Q: The target is a bacterial protein known as Phage protein: MKIITDKLTLNELNALAANIFGNMVKAVVDVNREIIAVDAELHSDLEALLLENGSKQKDLWGINFYPELKGDEFVEFDSMINVRPSHGNKSRGVDNKEICSKIIEIVAKRVK

The starting antibody Fv, numbered sequentially along each chain: VH: QVQLQESGPGLVKPSQTLSLTCSFSGFSLSTKDLELGWIRQPSGKGLEWLAYIDYEDDADYNPSLKSRLTISKDTSKNQVSLKITSVTAADTAVYFCARRINFKESYWGQGTLVTVSS VL: DIQMTQSTSSLSASVGDRVTITCRASQRISIFVAWYQQKPGKAVKLLIYYEDSLQSGVPSRFSGSGSGTDYTLTISSLQQEDFATYFCQQRFLNSTTFGQGTKLEIK

The two are predicted to dock like this:
């Protein structure tokens, strides 16, 4: 598990994918601090890592990277940690378009 | 109220450096998620983004032009500047300054014409 | 690297017509499409963002939609002030590109 506060290269992301899932890396994004925790078997472990690191749960969103895919298939909005009916997110995805846009901007900043 | 005003030289000779300045009011450059940048439009043609600089001074450039572009921010003057080196006639265009926060809240200046001619 | 193609460079229409303007992305880009209006001597105006979200102050006759890599801007009942050039724009990750524009002219 690692918290990305600067940059992660695409080559590094591919290497992480090879270690656990082969083609995918689980990640959790803090949309307020603009940081990404990567590389665990469970999104909940990445969430716990960020909470210990000073993040707030309301700012944390689960995603998956598919480093070999292009376009909107590179980043998948899918995690059980995203299900928060009391906060208006009912799916495993990210229902709010502004949060989706913010996540994509953070990914663009951190993964190059 | 948000205002953006482009300022440029009007006429630049080939091979010289084109310098543009966007002066603004009605917002802070430190506004979270704010980006301020440049788009150009050659006469009768489409829009081409050039560069954006964000509230943390991270810059993004159009890859096809990156080697010739420099964007910078001066918070004490409320200005964002763009330099384009080694200009040619292909750089003749109307240059727009634009502010955005995320994908929305896009405000554009009126544009300034720059002609590259001998 | 993502290209946005507006294959129609101009359209002729009359006041009251329903008009659609199309844009195709070279890759799937989800909701990350915006539509702009440009008139000579005027600032460029954002109409639609996130594919189908109407910008504040834009008349409800404007709407956006998308399916796959195809995106549309619709004007349900054309008004005199709607004669302009319309651009689509994508911003996915670090990429920002515009379509070539579609000029909407009086018939």
């Amino acid at each position: 598990m690692k918290i990305i506060t600067d940059k992660l290269t695409l080559n590094e992301l591919n290497a992480l994918a090879a270690n656990i899932f082969g083609n995918m890396v689980k990640a959790v994004v803090d949309v307020n601090r603009e940081i990404i925790a990567v590389d665990a078997e469970l999104h909940s472990d990445l969430e716990a890592l960020l909470l210990e690191n000073g993040s707030k749960q309301k700012d944390l969103w689960g995603i998956n990277f598919y480093p070999e895919l292009k376009g909107d298939e590179f980043v998948e909005f899918d995690s059980m940690i995203n299900v928060r009916p009391s906060h208006g997110n009912k799916s495993r995805g990210v229902d709010n378009k502004e949060i989706c846009s913010k996540i994509i901007e953070i990914v663009a900043k951190r993964v190059k | 109220q948000v205002q953006l005003q482009e300022s440029g030289p009007g006429l630049v000779k080939p091979s010289q450096t084109l310098s543009l300045t966007c002066s603004f009011s009605g917002f802070s450059l430190s506004t979270k998620d704010l980006e301020l940048g440049w788009i150009r439009q050659p006469s009768g043609k489409g829009l081409e983004w050039l560069a954006y600089i964000d509230y943390e001074d991270d810059a993004d450039y159009n890859p096809s032009l990156k080697s010739r572009l420099t964007i910078s921010k001066d918070t004490s003057k409320n200005q964002v500047s763009l330099k384009i080196t080694s200009v040619t006639a292909a750089d003749t265009a109307v240059y727009f300054c634009a502010r955005r926060i995320n994908f929305k809240e896009s405000y554009w200046g009126q544009g300034t014409l720059v002609t590259v001619s001998s | 690297d993502i290209q946005m193609t507006q294959s129609t460079s101009s359209l002729s229409a009359s006041v009251g017509d329903r008009v659609t303007i199309t844009c195709r992305a070279s890759q799937r880009i989800s909701i990350f499409v915006a539509w702009y209006q440009q008139k000579p001597g005027k600032a460029v105006k954002l109409l639609i963002y996130y594919e189908d979200s109407l910008q504040s102050g834009v008349p409800s006759r404007f709407s956006g939609s998308g399916s796959g890599t195809d995106y549309t801007l619709t004007i349900s009942s054309l008004q005199q002030e709607d004669f302009a050039t319309y651009f689509c724009q994508q911003r996915f990750l670090n990429s920002t590109t515009f379509g070539q524009g579609t000029k909407l002219e009086i018939k």

A: All structures and binding effects here are model predictions, not experimental findings.

Q: Is the VH p.Glu56Asp + VL p.Ser53Glu + VL p.Phe92Tyr variant a stronger binder than the starting design, or a weaker one?

A: Neither; predicted binding is equivalent, so the start remains the incumbent. VL Glu53 turns a faint contact with target Lys97 into a salt bridge, and VL Tyr92 adds a hydrogen bond to the target Gly71 backbone. VH Asp56 still pairs with target Lys109. Salt bridges to target Glu98 and Glu105 disappear elsewhere, perhaps cancelling the gains.

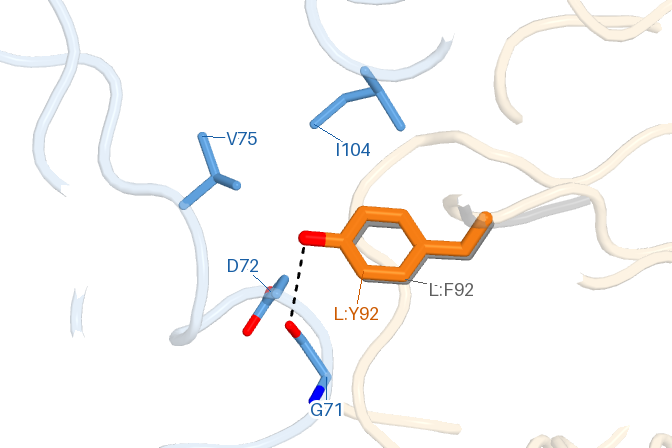
VL p.Phe92Tyr, old side chain gray and new orange, beside target Gly71, Asp72, Val75 and Ile104 in blue. Only one of the repeated predictions is pictured each time, with dashes for its possible hydrogen bonds; the description keeps to bonds found in a majority of the models.

Q: With VH p.Ala59Glu + VL p.Ile29Val + VL p.Ser53Glu + VL p.Phe92Tyr, what happens to binding?

A: Predicted binding increases, making this the incumbent. VL Glu53 and Tyr92 form the same new bonds, but the bridges to target Glu98 and Glu105 survive, which may explain the difference, although one to target Lys112 goes. VH position 59 and VL position 29 make little or no contact before or after.

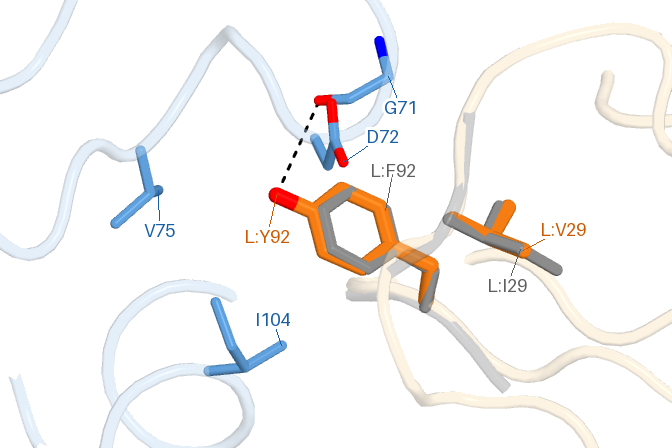
VL p.Phe92Tyr + VL p.Ile29Val with target Gly71, Asp72 and Ile104.

Q: Does VH p.Asn102Leu + VH p.Phe103Ser + VL p.Ile31Phe bind less well than the incumbent?

A: No, it is predicted to bind better and is carried forward. VH Leu102 packs against target Lys102, where asparagine only grazed target Glu105. VL Phe31 extends the packing from target Lys97 to Cys100, while VH Ser103 gives up only marginal contacts. Added nonpolar contact plausibly drives the gain.

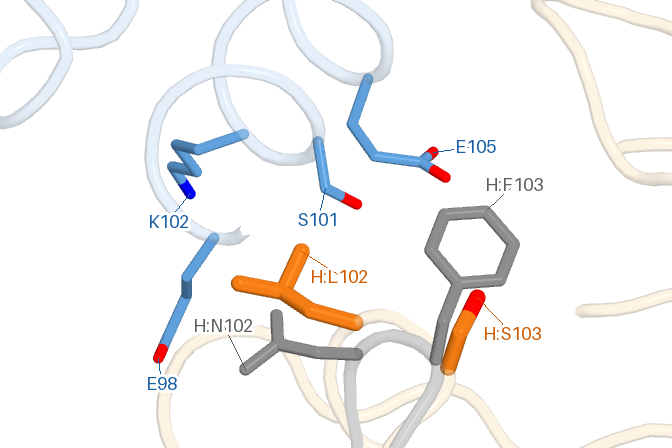
VH p.Asn102Leu + VH p.Phe103Ser with target Ser101, Lys102 and Glu105.

Q: Does VH p.Lys32Thr + VL p.Leu93Ile + VL p.Asn94Arg reduce the hold on the target?

A: Yes, the modelled hold is reduced, so the incumbent stays. VH Thr32 loses lysine's hydrogen bond to target Asn32, the differently branched VL Ile93 no longer packs against target Val107, and VL Arg94 puts positive charge near target Lys112. Any of these could contribute.

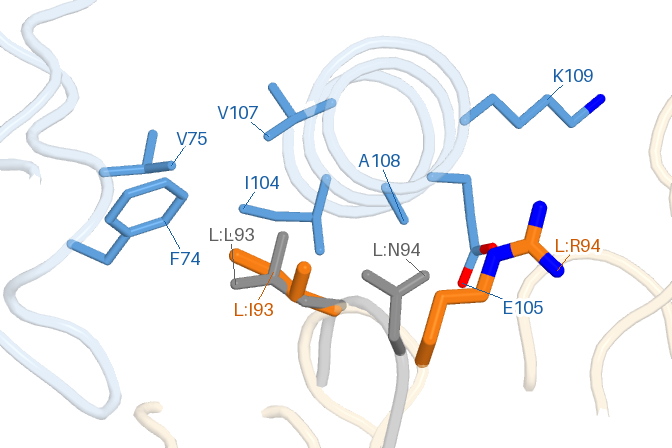
VL p.Leu93Ile + VL p.Asn94Arg with target Phe74, Ile104, Val107 and Ala108.

Q: What's VH p.Lys32Arg + VH p.Leu36Val + VH p.Asp60Phe + VH p.Glu105Asp likely to do?

A: Likely nothing, by prediction, and the changes are dropped. VH Arg32 replaces lysine's bond to target Asn32 with bonds to the target Val31 and Asn32 backbones and a bridge to target Glu34, though it sits near positive target Lys102. VH Phe60 newly meets target Lys109; the other two make no lasting contact. The added contacts leave the flat result unexplained.

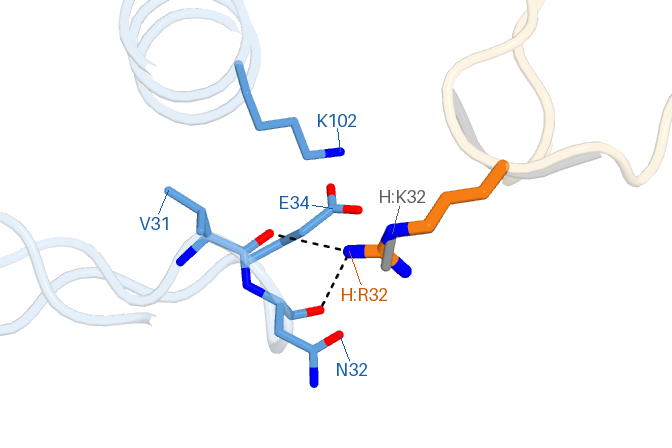
VH p.Lys32Arg with target Val31, Asn32, Glu34 and Lys102.

Q: Which better describes VH p.Leu102Ser + VL p.Arg28Lys + VL p.Tyr50Asn: stronger than the incumbent, or weaker?

A: Much weaker in the prediction, so it is discarded. VL Tyr50 lies across target Lys97, Glu98 and Ser101, which asparagine hardly reaches. VL Lys28 keeps the backbone bond to target Asp72 but loses arginine's salt bridge and packing, and VH Ser102 leaves target Lys102. The losses probably add up.

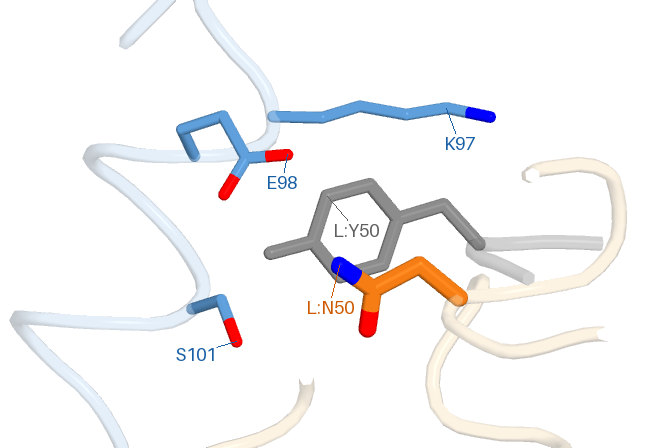
VL p.Tyr50Asn with target Lys97, Glu98 and Ser101.

Q: If VH p.Lys104Arg + VL p.Arg28Pro + VL p.Val29Tyr + VL p.Leu93Asn go in, what happens?

A: Computed binding decreases sharply, and the incumbent stands. VL Pro28, lacking both charge and a backbone NH, loses target Asp72. Polar VL Asn93 only skims leucine's hydrophobic patch of target Phe74, Ile104, Val107 and Ala108. VL Tyr29 gains packing against target Asp72 and VH Arg104 preserves the bridge to target Glu98, apparently without compensating.

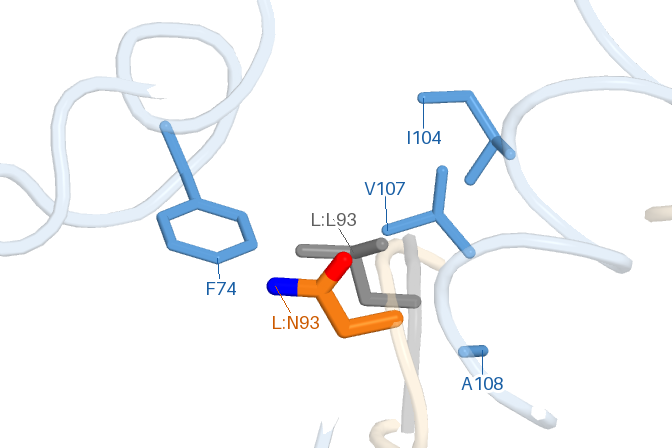
VL p.Leu93Asn with target Phe74, Ile104, Val107 and Ala108.

Q: Does VL p.Ser30Val + VL p.Phe31Glu + VL p.Tyr50Trp bind less well?

A: Yes, far less well in the model, and it is set aside. VL Trp50 retains tyrosine's contacts, and VL Val30 trades packing against target Asp72 for a backbone bond. VL Glu31 loses the ring's contact with target Cys100, and VL Asn94 slips off target Ala108. Lost packing may matter, but explains so large a drop only partly.

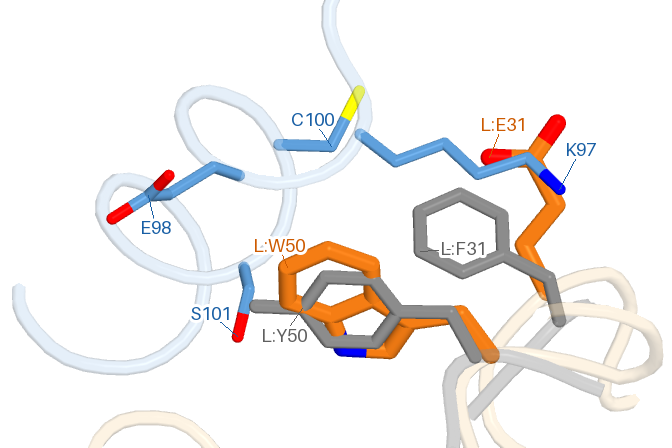
VL p.Tyr50Trp + VL p.Phe31Glu with target Lys97, Glu98, Cys100 and Ser101.

Q: Does VL p.Phe31Tyr + VL p.Tyr50Gln + VL p.Tyr92Trp loosen the hold?

A: Yes, the predicted hold is greatly reduced; the incumbent remains. VL Gln50 hydrogen-bonds to target Ser101 but gives up tyrosine's packing there and against target Glu98. VL Tyr31 keeps phenylalanine's contacts, and VL Trp92 additionally reaches target Val75. The missing ring is a plausible cause, though the two bulkier replacements could also cost something.

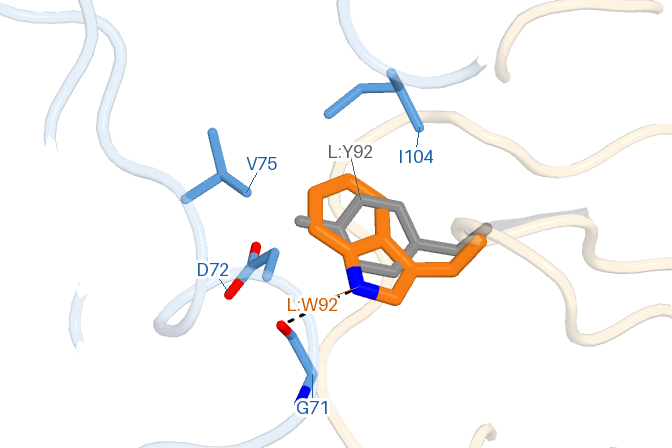
VL p.Tyr92Trp with target Gly71, Asp72, Val75 and Ile104.

Q: What's VH p.Lys32Arg + VH p.Glu56Thr + VL p.Ser30Gly likely to do to binding?

A: It is expected to enhance it, and becomes the incumbent. VH Arg32 again engages target Val31, Asn32 and Glu34. VH Thr56 surrenders a bridge to target Lys109 but removes negative charge beside target Glu34, possibly letting the arginine pay off in this round. VL Gly30 exchanges packing against target Asp72 for a backbone bond.

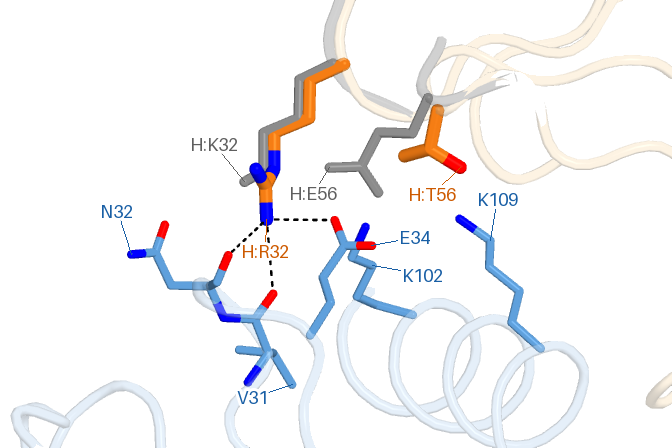
VH p.Lys32Arg + VH p.Glu56Thr with target Val31, Asn32, Glu34 and Lys109.

Q: Is VL p.Phe31Asp + VL p.Tyr50His + VL p.Asn94Ile a stronger binder or a weaker one?

A: A far weaker one, as modelled, so it is not kept. VL Asp31 bridges to target Lys97 but loses packing there and against target Cys100. VL His50 bonds to target Ser101 while covering less of the helix, and VL Ile94 nearly loses target Ala108. Polar bonds seem poor substitutes for broad ring contact here.

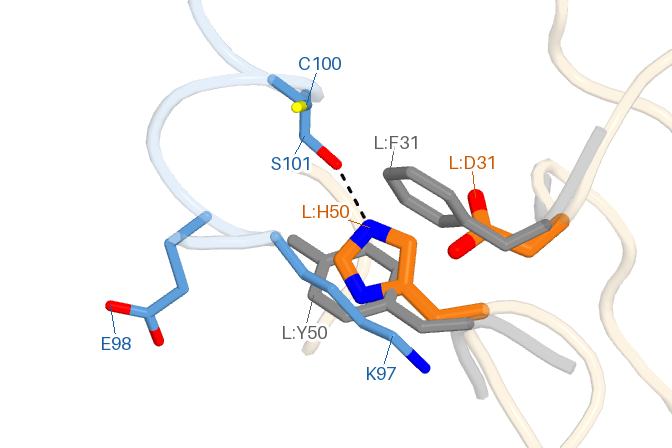
VL p.Tyr50His + VL p.Phe31Asp with target Lys97, Glu98, Cys100 and Ser101.

Q: What happens with VH p.Glu35Ala + VH p.Leu102Asp + VH p.Ser103Asn + VH p.Lys104Glu?

A: Predicted binding falls steeply, leaving the incumbent in place. VH Glu104 turns a salt bridge with target Glu98 into a meeting of like charges, and VH Asp102 loses leucine's packing against target Glu98 and Lys102. These probably outweigh VH Asn103's new bond to target Ser101 and VH Ala35's removal of an acid near target Glu105.

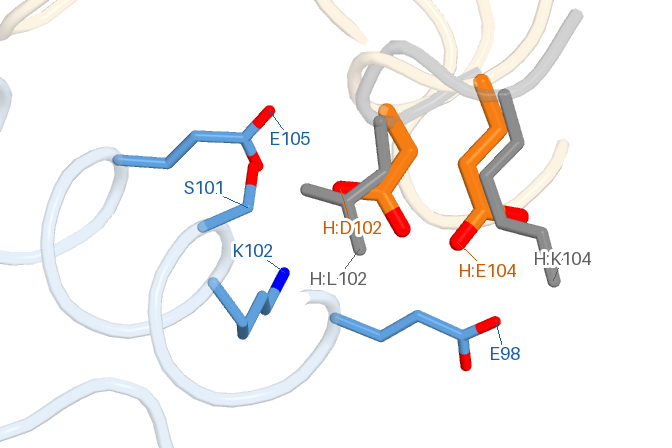
VH p.Leu102Asp + VH p.Lys104Glu with target Glu98, Lys102 and Glu105.

Q: Does VH p.Leu34Val + VH p.Glu105Asp + VL p.Asn94Met bind less well than the incumbent?

A: Yes, less well by prediction, and it is dropped. Neither VH position has a steady contact, and VL Met94 rests against target Ala108 as asparagine does. Elsewhere, VL Arg91 loses its bridge to target Glu105, a possible cause.

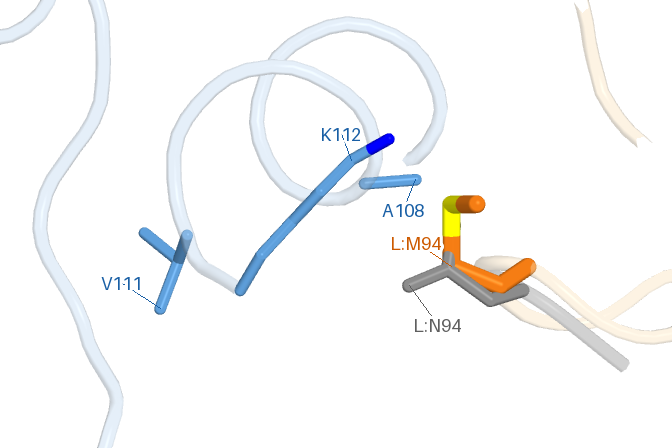
VL p.Asn94Met with target Ala108, Val111 and Lys112.

Q: Does VH p.Leu36Val + VH p.Asp60Phe + VL p.Asn94Met reduce the hold?

A: Yes, the computed hold is reduced, and the incumbent stays. VH Val36 remains out of contact, VH Phe60 gains target Lys109, and new salt bridges form elsewhere. VL Met94 keeps target Ala108, but VL Arg91 again loses target Glu105. Both VH changes appear in an earlier neutral round, so suspicion falls on the methionine, without proof.

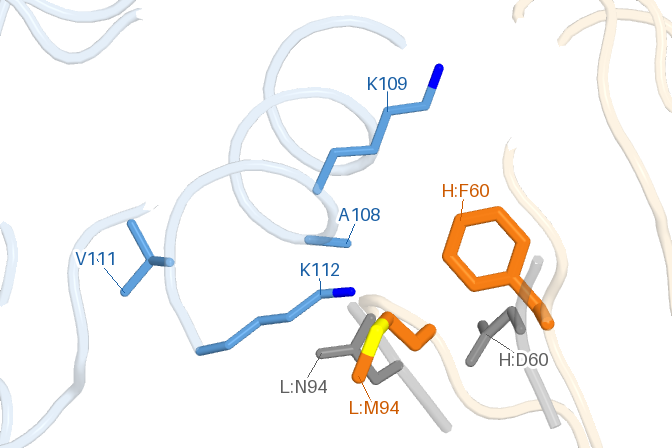
VL p.Asn94Met + VH p.Asp60Phe with target Ala108, Lys109 and Lys112.

Q: What's VH p.Glu35Asp + VL p.Gly30Tyr + VL p.Phe31Thr + VL p.Tyr50Leu likely to do?

A: It is predicted to diminish binding greatly and is not adopted. VL Thr31 loses target Cys100, VL Leu50 loses target Ser101, and VH Asp35 leaves an acid near target Glu105. VL Tyr30 gains contacts with target Val75 and Phe77, seemingly too little to offset the two lost rings.

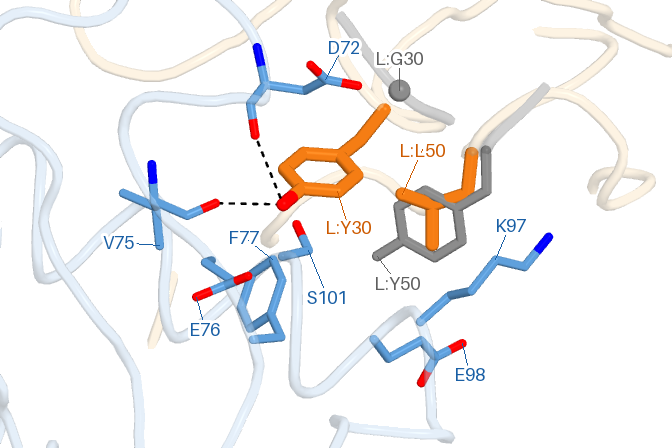
VL p.Tyr50Leu + VL p.Gly30Tyr with target Asp72, Val75, Phe77, Lys97 and Ser101.

Q: Which design is best overall?

A: The one from round ten, predicted to bind far better than the start. It carries VH p.Lys32Arg + p.Glu56Thr + p.Ala59Glu + p.Asn102Leu + p.Phe103Ser and VL p.Ile29Val + p.Ser30Gly + p.Ile31Phe + p.Ser53Glu + p.Phe92Tyr.

Its sequence: VH: QVQLQESGPGLVKPSQTLSLTCSFSGFSLSTRDLELGWIRQPSGKGLEWLAYIDYTDDEDYNPSLKSRLTISKDTSKNQVSLKITSVTAADTAVYFCARRILSKESYWGQGTLVTVSS VL: DIQMTQSTSSLSASVGDRVTITCRASQRVGFFVAWYQQKPGKAVKLLIYYEDELQSGVPSRFSGSGSGTDYTLTISSLQQEDFATYFCQQRYLNSTTFGQGTKLEIK

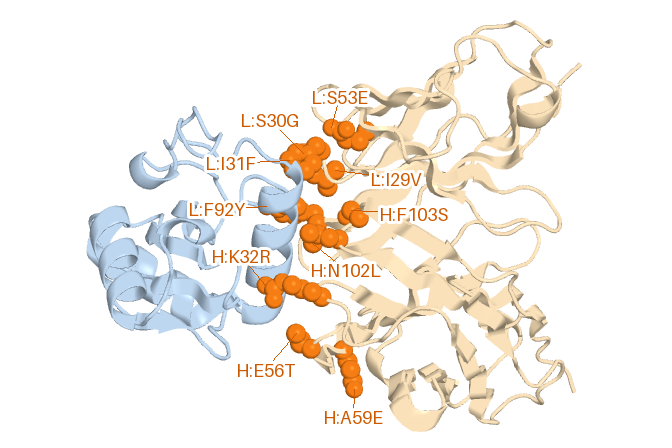
The final complex, target pale blue and binder pale orange, with changed side chains as orange spheres.

Q: What does this target want from a binder?

A: Because changes come in groups, single-position preferences are inferences. The predictions favor aromatic VL Phe31, Phe32, Tyr50 and Tyr92 along the target helix from Lys97 to Ile104, VL Leu93 on the hydrophobic patch around target Phe74, and VH Leu102 against target Glu98 and Lys102.

Around that packing, they favor complementary charges: VH Arg32 for target Glu34, VH Lys104 for target Glu98, VL Arg28 for target Asp72, VL Arg91 for target Glu105, and VL Asp52 and Glu53 for target Lys97.

They disfavor combinations that replace VL Tyr50, even with another ring, or VL Arg28, Phe31 or Asn94. The same goes for those that put polar residues in place of VL Leu93 or VH Leu102, or reverse the charge of VH Lys104.